Student: The target is coenzyme PQQ synthesis protein D (PqqD) from Cyclobacterium, possibly just one domain of it: MSSKQISRSDSYVFNEIEGDIVMMDVSNGSYATLNETGKSIWLLLENPKTISEITEALLAEYEVSKEQCEKTVNEFLKKMAEANAIVIK

The starting design is a 76-residue minibinder: QSRAKTRERALAYLGKSPGLRRALERHLSAEELDELERRFVAEAGELADDEDPAVVARNQRLAFRLLMQVVEELRQ

This is the structural model for those sequences.
């Protein structure tokens, strides 16, 4: 998991609306809004990254423990994988 | 502007990958694609080949808002 590359899938379109990222599932039109942390992770995935690279970037941006950051990153990525929004290679 | 060129540009603002463009074309009906194009033409104005980054960003947000509207209105 930590050495694998994570990238955005082709299943969603997204853009910023009033400061938030809104993502729409291309196949069914449903959509969701990302919270601040989700937005940060999503923007980092403009290019494929490992979990370690995502975590390091967030630790540089936020005042949180490494343990809490890793937990948050893993929880977000699990949700996005279940929704088919990311690809893990 | 030809209709095919304008549709291609509207879809390109929604996403850059060929896979995403194919997914949009696969999952949107012909009516939805036509309506998205029509609204985008009406609101975007003239499109230049070498656009200012701020204009590109505006058109990307516009295309996304129009897609959401079209999907919501036509899939009731």

Where do they meet?

Tutor: The structures and binding outcomes here are all computed, not measured. The target offers strands bearing V13, F14, N15, I17, V22 and M24, and loops bearing D10, V26 and S27. From the binder's second helix, L20 and L24 touch target V13, while H27 meets V26 and S27. From its fourth, F64 lies across the strands, with L67, M68 and V71 nearby.

Student: Suppose someone swaps in L20F and E72Y. Is that an upgrade for binding?

Tutor: No, a predicted downgrade, so the starting design stays. Binder L20 rests against target D10 and V13, and binder E72 hydrogen-bonds to target Y31. With both mutations, no reliable binding arrangement emerges. The rings may be too bulky, but neither can be blamed separately.

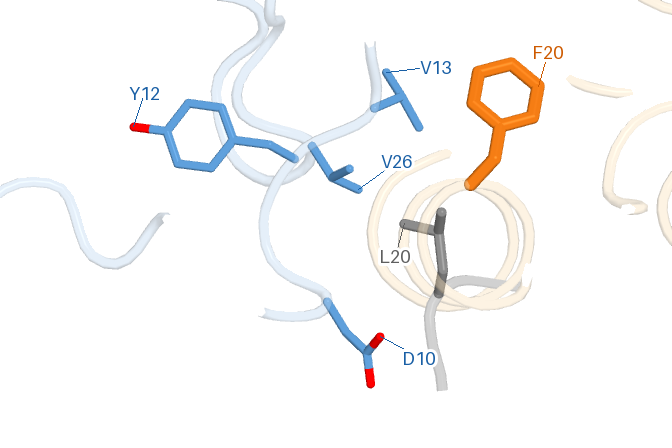
L20F near target D10, Y12, V13 and V26, with the candidate laid onto the earlier pose, the old side chain gray, the new one orange and target residues blue. Here and below, any dashes link polar atoms that lie close in one sampled model; the description keeps to bonds found in a majority of the models.

Student: Suppose Q60E is present. Does this become a poorer binder?

Tutor: No, a better one by prediction, and it becomes the best design so far. Position 60, on the fourth helix, makes a backbone hydrogen bond with target N15 both before and after. The side chain gains a negative charge, but the contacts don't explain the improvement.

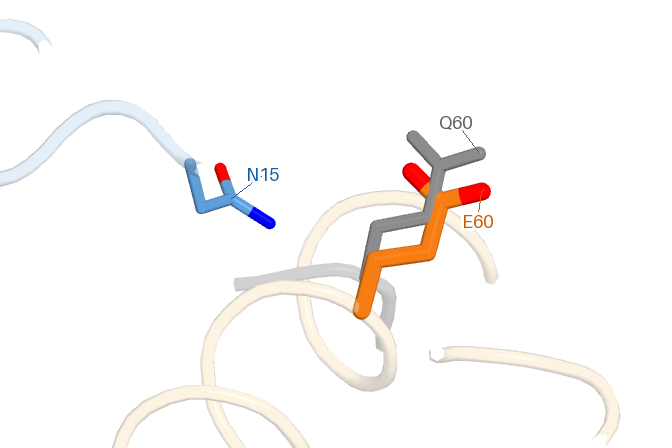
Q60E beside target N15.

Student: What does M68R do to the strength of the complex?

Tutor: It weakens it greatly in the model, and is dropped. Binder M68 lies against target Y31, whereas the arginine candidate has no dependable pose. Replacing a greasy side chain with a charged one may be hard to accommodate in this arrangement.

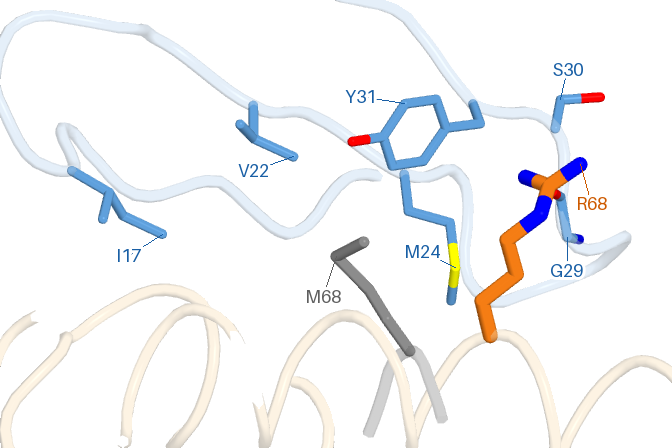
M68R near target I17, V22, M24, G29, S30 and Y31.

Student: Would E25K with E60Q tighten or loosen the grip on the target?

Tutor: Loosen it sharply, the prediction says, so we keep E60 and its backbone hydrogen bond with target N15. Binder E25, on the second helix, has no lasting target contact, yet this candidate cannot be placed with confidence. Since the starting design docks with Q60, the charge reversal at 25 is the likelier suspect.

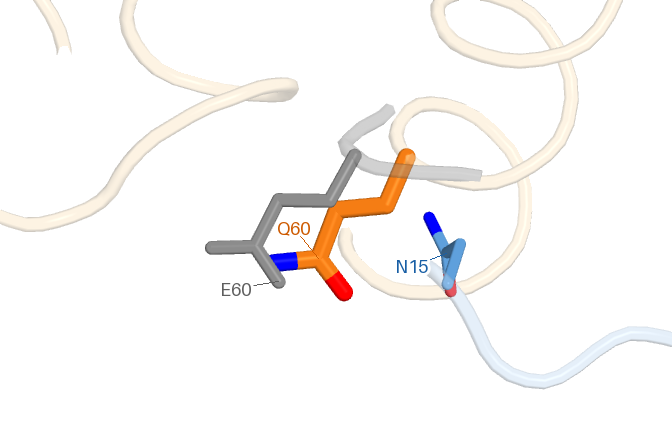
E60Q beside target N15.

Student: Can you tell me whether L20A with M68R improves or worsens binding?

Tutor: It improves predicted binding, and both mutations join Q60E in the best design so far. The pose shifts. Binder A20 only grazes target V13, and R68 lies against target M24, where methionine met Y31. Binder Y13 gains a backbone hydrogen bond with target N15 as E60 loses its own. Binder R26 forms a salt bridge with target D10, and H27 reaches target S11.

Since M68R without L20A fares badly, the smaller residue at 20 probably lets the binder settle where arginine fits.

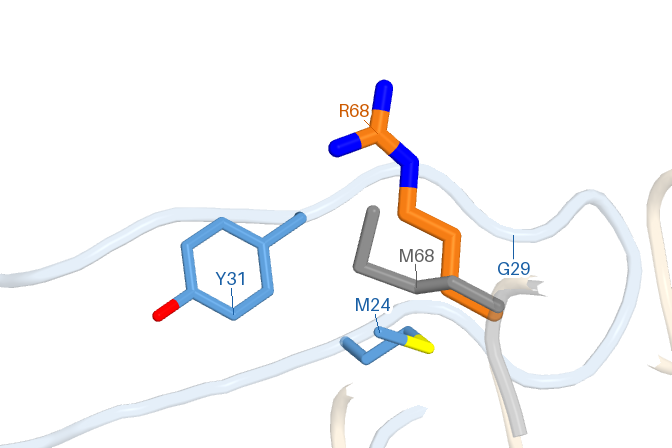
M68R near target M24, G29 and Y31, with the old binder laid onto the new pose.

Student: Suppose we swap in T6S. Would that be an upgrade?

Tutor: No, the model makes it a downgrade, and T6 stays. Neither residue at this first-helix position keeps contact with the target. Binder K16 gains a contact with target N15, which doesn't account for the decline.

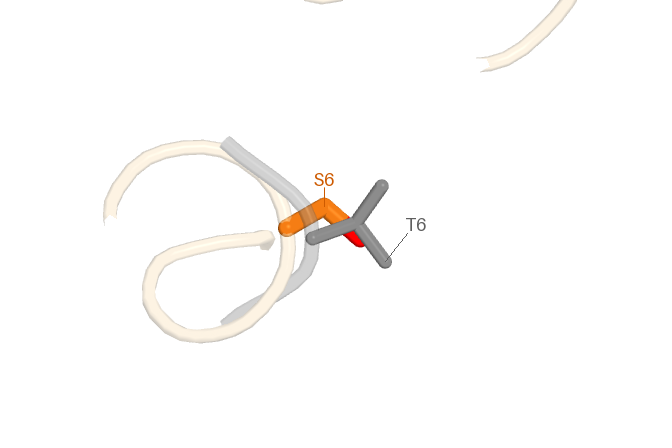
T6S, with no target residue close enough to draw.

Student: Suppose E60G and F64Y are present. Is the binder poorer?

Tutor: No, it is predicted to be about as good as before, and neither is adopted. In the shifted pose, binder E60 hydrogen-bonds to target N15 and leans on I17, while glycine just brushes I17. Binder Y64 keeps phenylalanine's contacts with target V13, F14, N15, I17, V22, M23 and M24, adding Y31 and hydrogen bonds to the backbone of F14 and N15. Binder R75 loses its bond to target V26's backbone. Gains and losses may cancel.

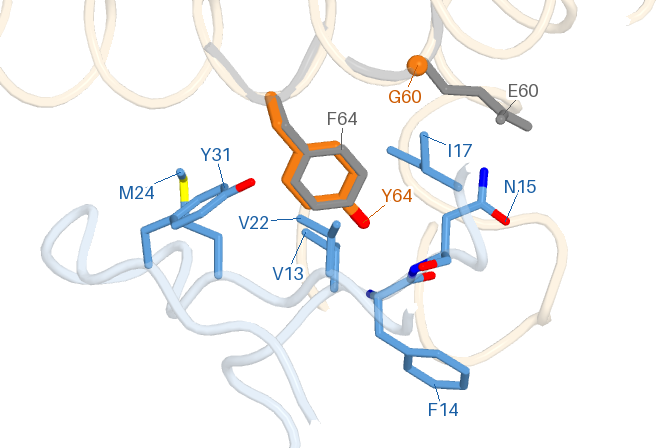
F64Y and E60G among target V13, F14, N15, I17, V22, M24 and Y31.

Student: What does L28F do to the strength of the complex?

Tutor: It is expected to weaken it severely, so L28 remains. This leucine, in the loop after the binder's second helix, nestles against target V26. Phenylalanine leaves the pose uncertain, perhaps because a rigid ring fits that corner poorly.

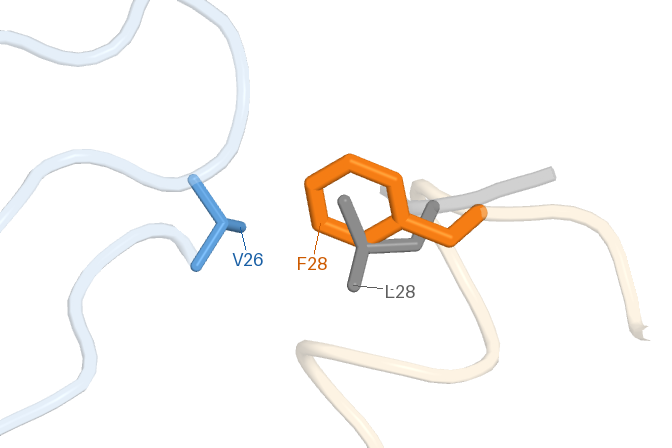
L28F beside target V26.

Student: Would L14F tighten or loosen the grip?

Tutor: Loosen it considerably in the model, and it is discarded. On the binder's first helix, L14 skims target V13, F14 and N15, and phenylalanine skims only V13 and N15. Binder A20 gains packing on target V13, and R68 on Y31. However, binder A57 leaves target E18, and E60 loses N15 and I17. The larger ring may unsettle the neighboring fourth helix.

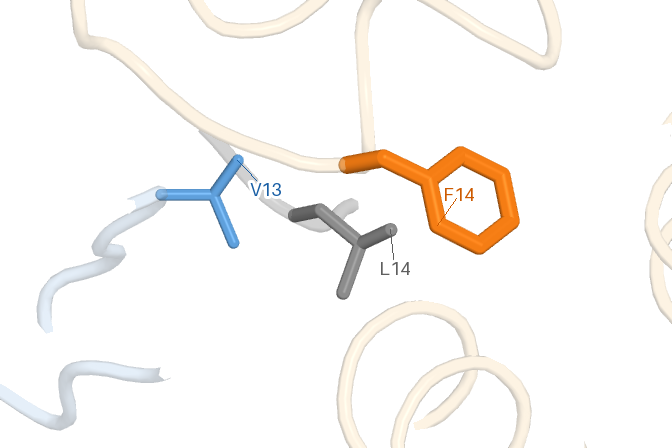
L14F beside target V13.

Student: Can you tell me whether F64V improves or worsens binding?

Tutor: It worsens predicted binding greatly, so F64 stays. That ring spans the target's strands from V13 to M24, and with valine no convincing complex forms. A short, branched side chain probably cannot cover this broad, largely hydrophobic patch.

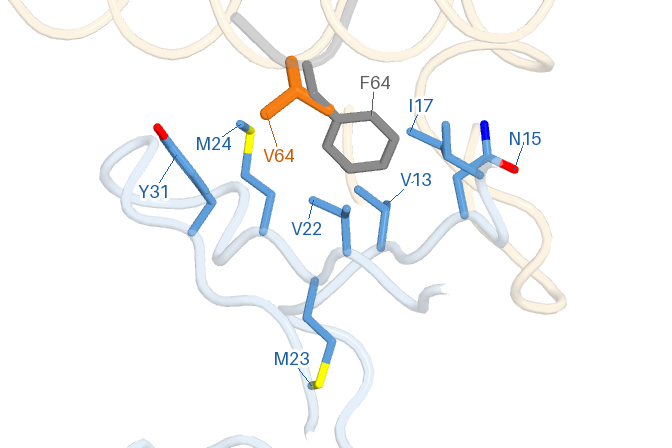
F64V among target V13, N15, I17, V22, M23, M24 and Y31.

Student: Suppose someone swaps in E32D and E60Q. Is that an upgrade?

Tutor: Yes, a predicted upgrade, and both enter the best design so far. Position 32, on the binder's third helix, stays out of steady contact. Binder Q60 still packs against target I17, but hydrogen-bonds to the backbone of E16 where glutamate bonded to N15. Binder R22 gains a salt bridge with target D10, while H27 loses target S11, and L28 and R75 lose their packing and hydrogen bond, respectively, with V26.

A neutral amide may suit the acidic neighborhood of target E16 and E18 in this pose, though the credit cannot be divided between the mutations.

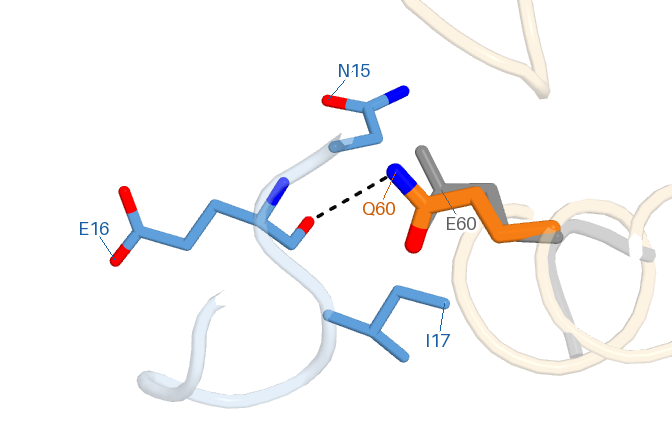
E60Q near target N15, E16 and I17.

Student: Suppose L28P is present. Does the binder become poorer?

Tutor: Yes, poorer by prediction, so we keep leucine. Binder L28 now only brushes target V26, while proline has no steady contact and the pose changes. Proline restricts the backbone, so it may reshape the loop.

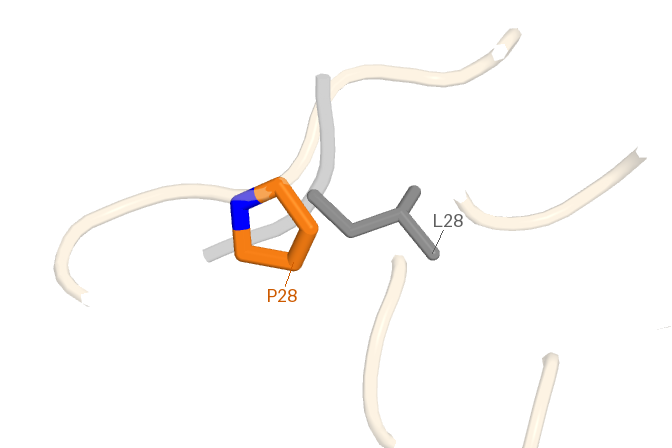
L28P, with the old binder laid onto the new pose and no target residue close enough to draw.

Student: What do R26I and R68H do to the strength of the complex?

Tutor: Nothing notable in the model, and neither is kept. Binder I26 gives up arginine's salt bridge and hardly reaches target D10. Binder H68 retains the packing on target M24 and adds G29. Binder A23 picks up target Y12, and L28 regains V26. The extra packing may offset the lost charge pair.

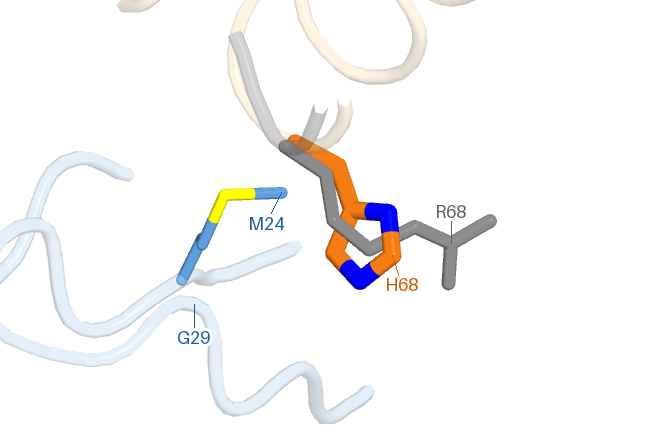
R68H near target M24 and G29.

Student: Would D50S tighten or loosen the grip?

Tutor: Neither, likely, going by the prediction, and D50 stays. It sits in a binder loop where neither aspartate nor serine keeps contact with the target, which fits the lack of effect.

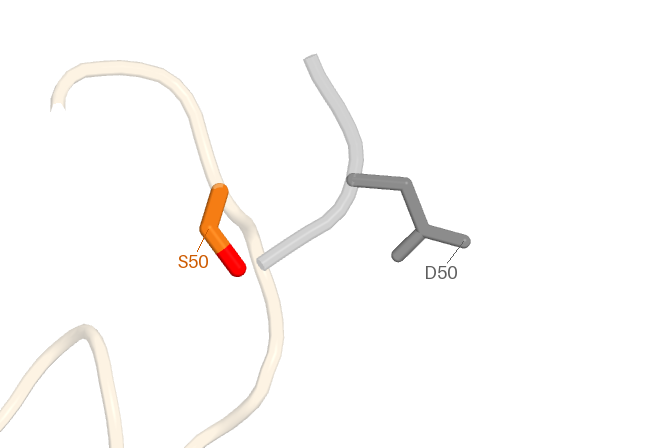
D50S, with the old binder laid onto the new pose and no target residue close enough to draw.

Student: Can you tell me whether L14I with L67F improves or worsens binding?

Tutor: It worsens computed binding badly, and both are dropped. Binder L14 now shares a backbone-to-backbone hydrogen bond with target F14, and binder L67 rests on target M24. The candidate has no trustworthy pose. Branching near the backbone at 14 or extra bulk at 67 could be responsible.

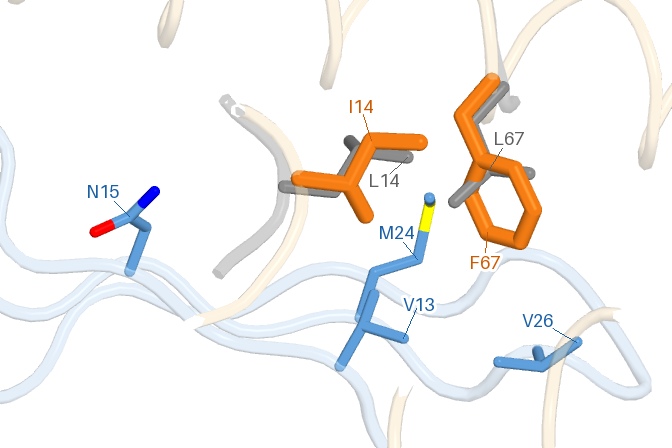
L67F and L14I near target V13, N15, M24 and V26.

Student: Suppose we swap in A23W and H27W. Would that be an upgrade?

Tutor: No, a large predicted downgrade, so neither carries forward. On the second helix, A23 touches target S11 and V26, whereas W23 spreads over D10, S11, Y12 and V13. Binder W27 keeps histidine's contacts with target V26 and S27, adding D10, S11 and a hydrogen bond to D10's backbone. Binder L28 regains target V26, but S17 loses target F14 and R22 loses its salt bridge with D10. The big rings touch more, yet may wedge other contacts apart.

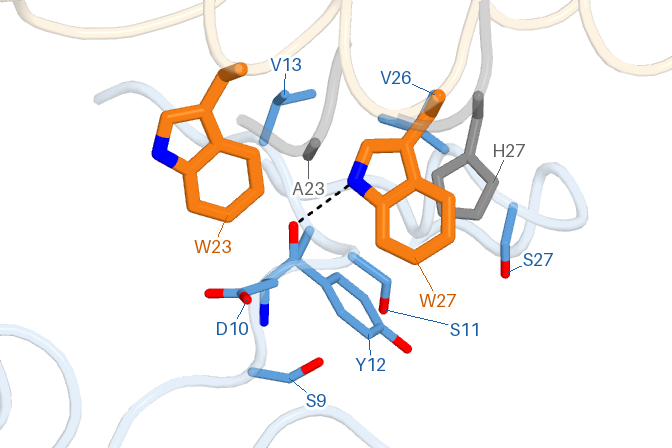
A23W and H27W near target S9, D10, S11, Y12, V13, V26 and S27.

Student: Suppose R22A and F64H are present. Is this a poorer binder?

Tutor: Yes, far poorer in the model, and both are rejected. Alanine cannot make binder R22's salt bridge with target D10, and histidine puts a smaller, more polar ring on the strands that F64 covers. No credible pose remains, and either mutation could be the cause.

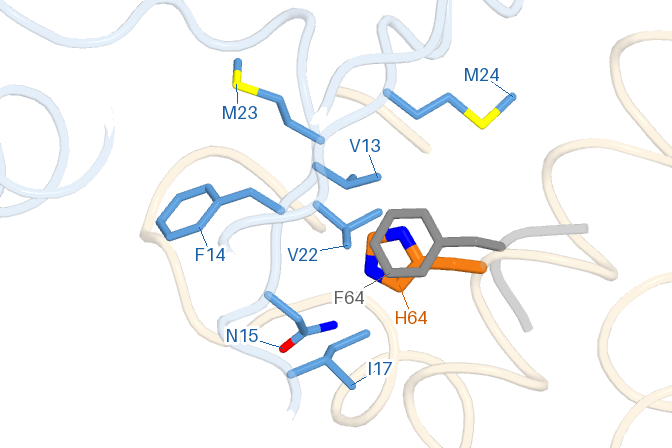
F64H among target V13, F14, N15, I17, V22, M23 and M24.

Student: Which design comes out best overall?

Tutor: The one carrying L20A, E32D and M68R, with position 60 back to glutamine. It has a confidently modelled interface and is predicted to bind far better than the start: QSRAKTRERALAYLGKSPGARRALERHLSAEDLDELERRFVAEAGELADDEDPAVVARNQRLAFRLLRQVVEELRQ

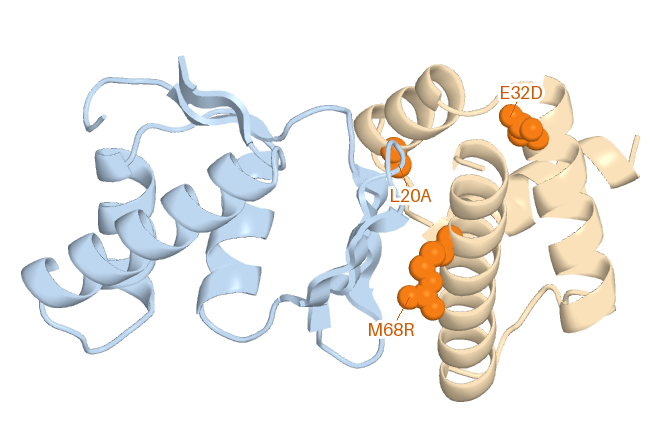
The final complex, with the target pale blue, the binder pale orange and side chains that differ from the start as orange spheres.

Student: So what does this target want from a binder?

Tutor: The predictions favor a large aromatic ring at binder position 64, across the target's strands. Phenylalanine serves, and tyrosine looks tolerable alongside E60G. Around it, they favor hydrophobic packing, with binder L24 on target V13 and V26, L67 on M24, and V71 on V26 and N28. Binder R68 also lies on target M24, but helps only in company with the small A20.

At the edges, the favored design pairs binder R22 and R26 with target D10, and binder R61 with target E18, though R26 appears replaceable alongside R68H. Binder Y13 and L14 make backbone hydrogen bonds with target N15 and F14, and Q60 bonds to the backbone of target E16. The preferred residue at 60 seems to depend on the rest of the design.

The predictions discourage valine at 64, phenylalanine at 14 or 28, proline at 28, serine at 6 and paired tryptophans at 23 and 27. Candidates with added bulk at 20 or 67, lysine at 25 or histidine at 64 also fare poorly, though each carries a second mutation.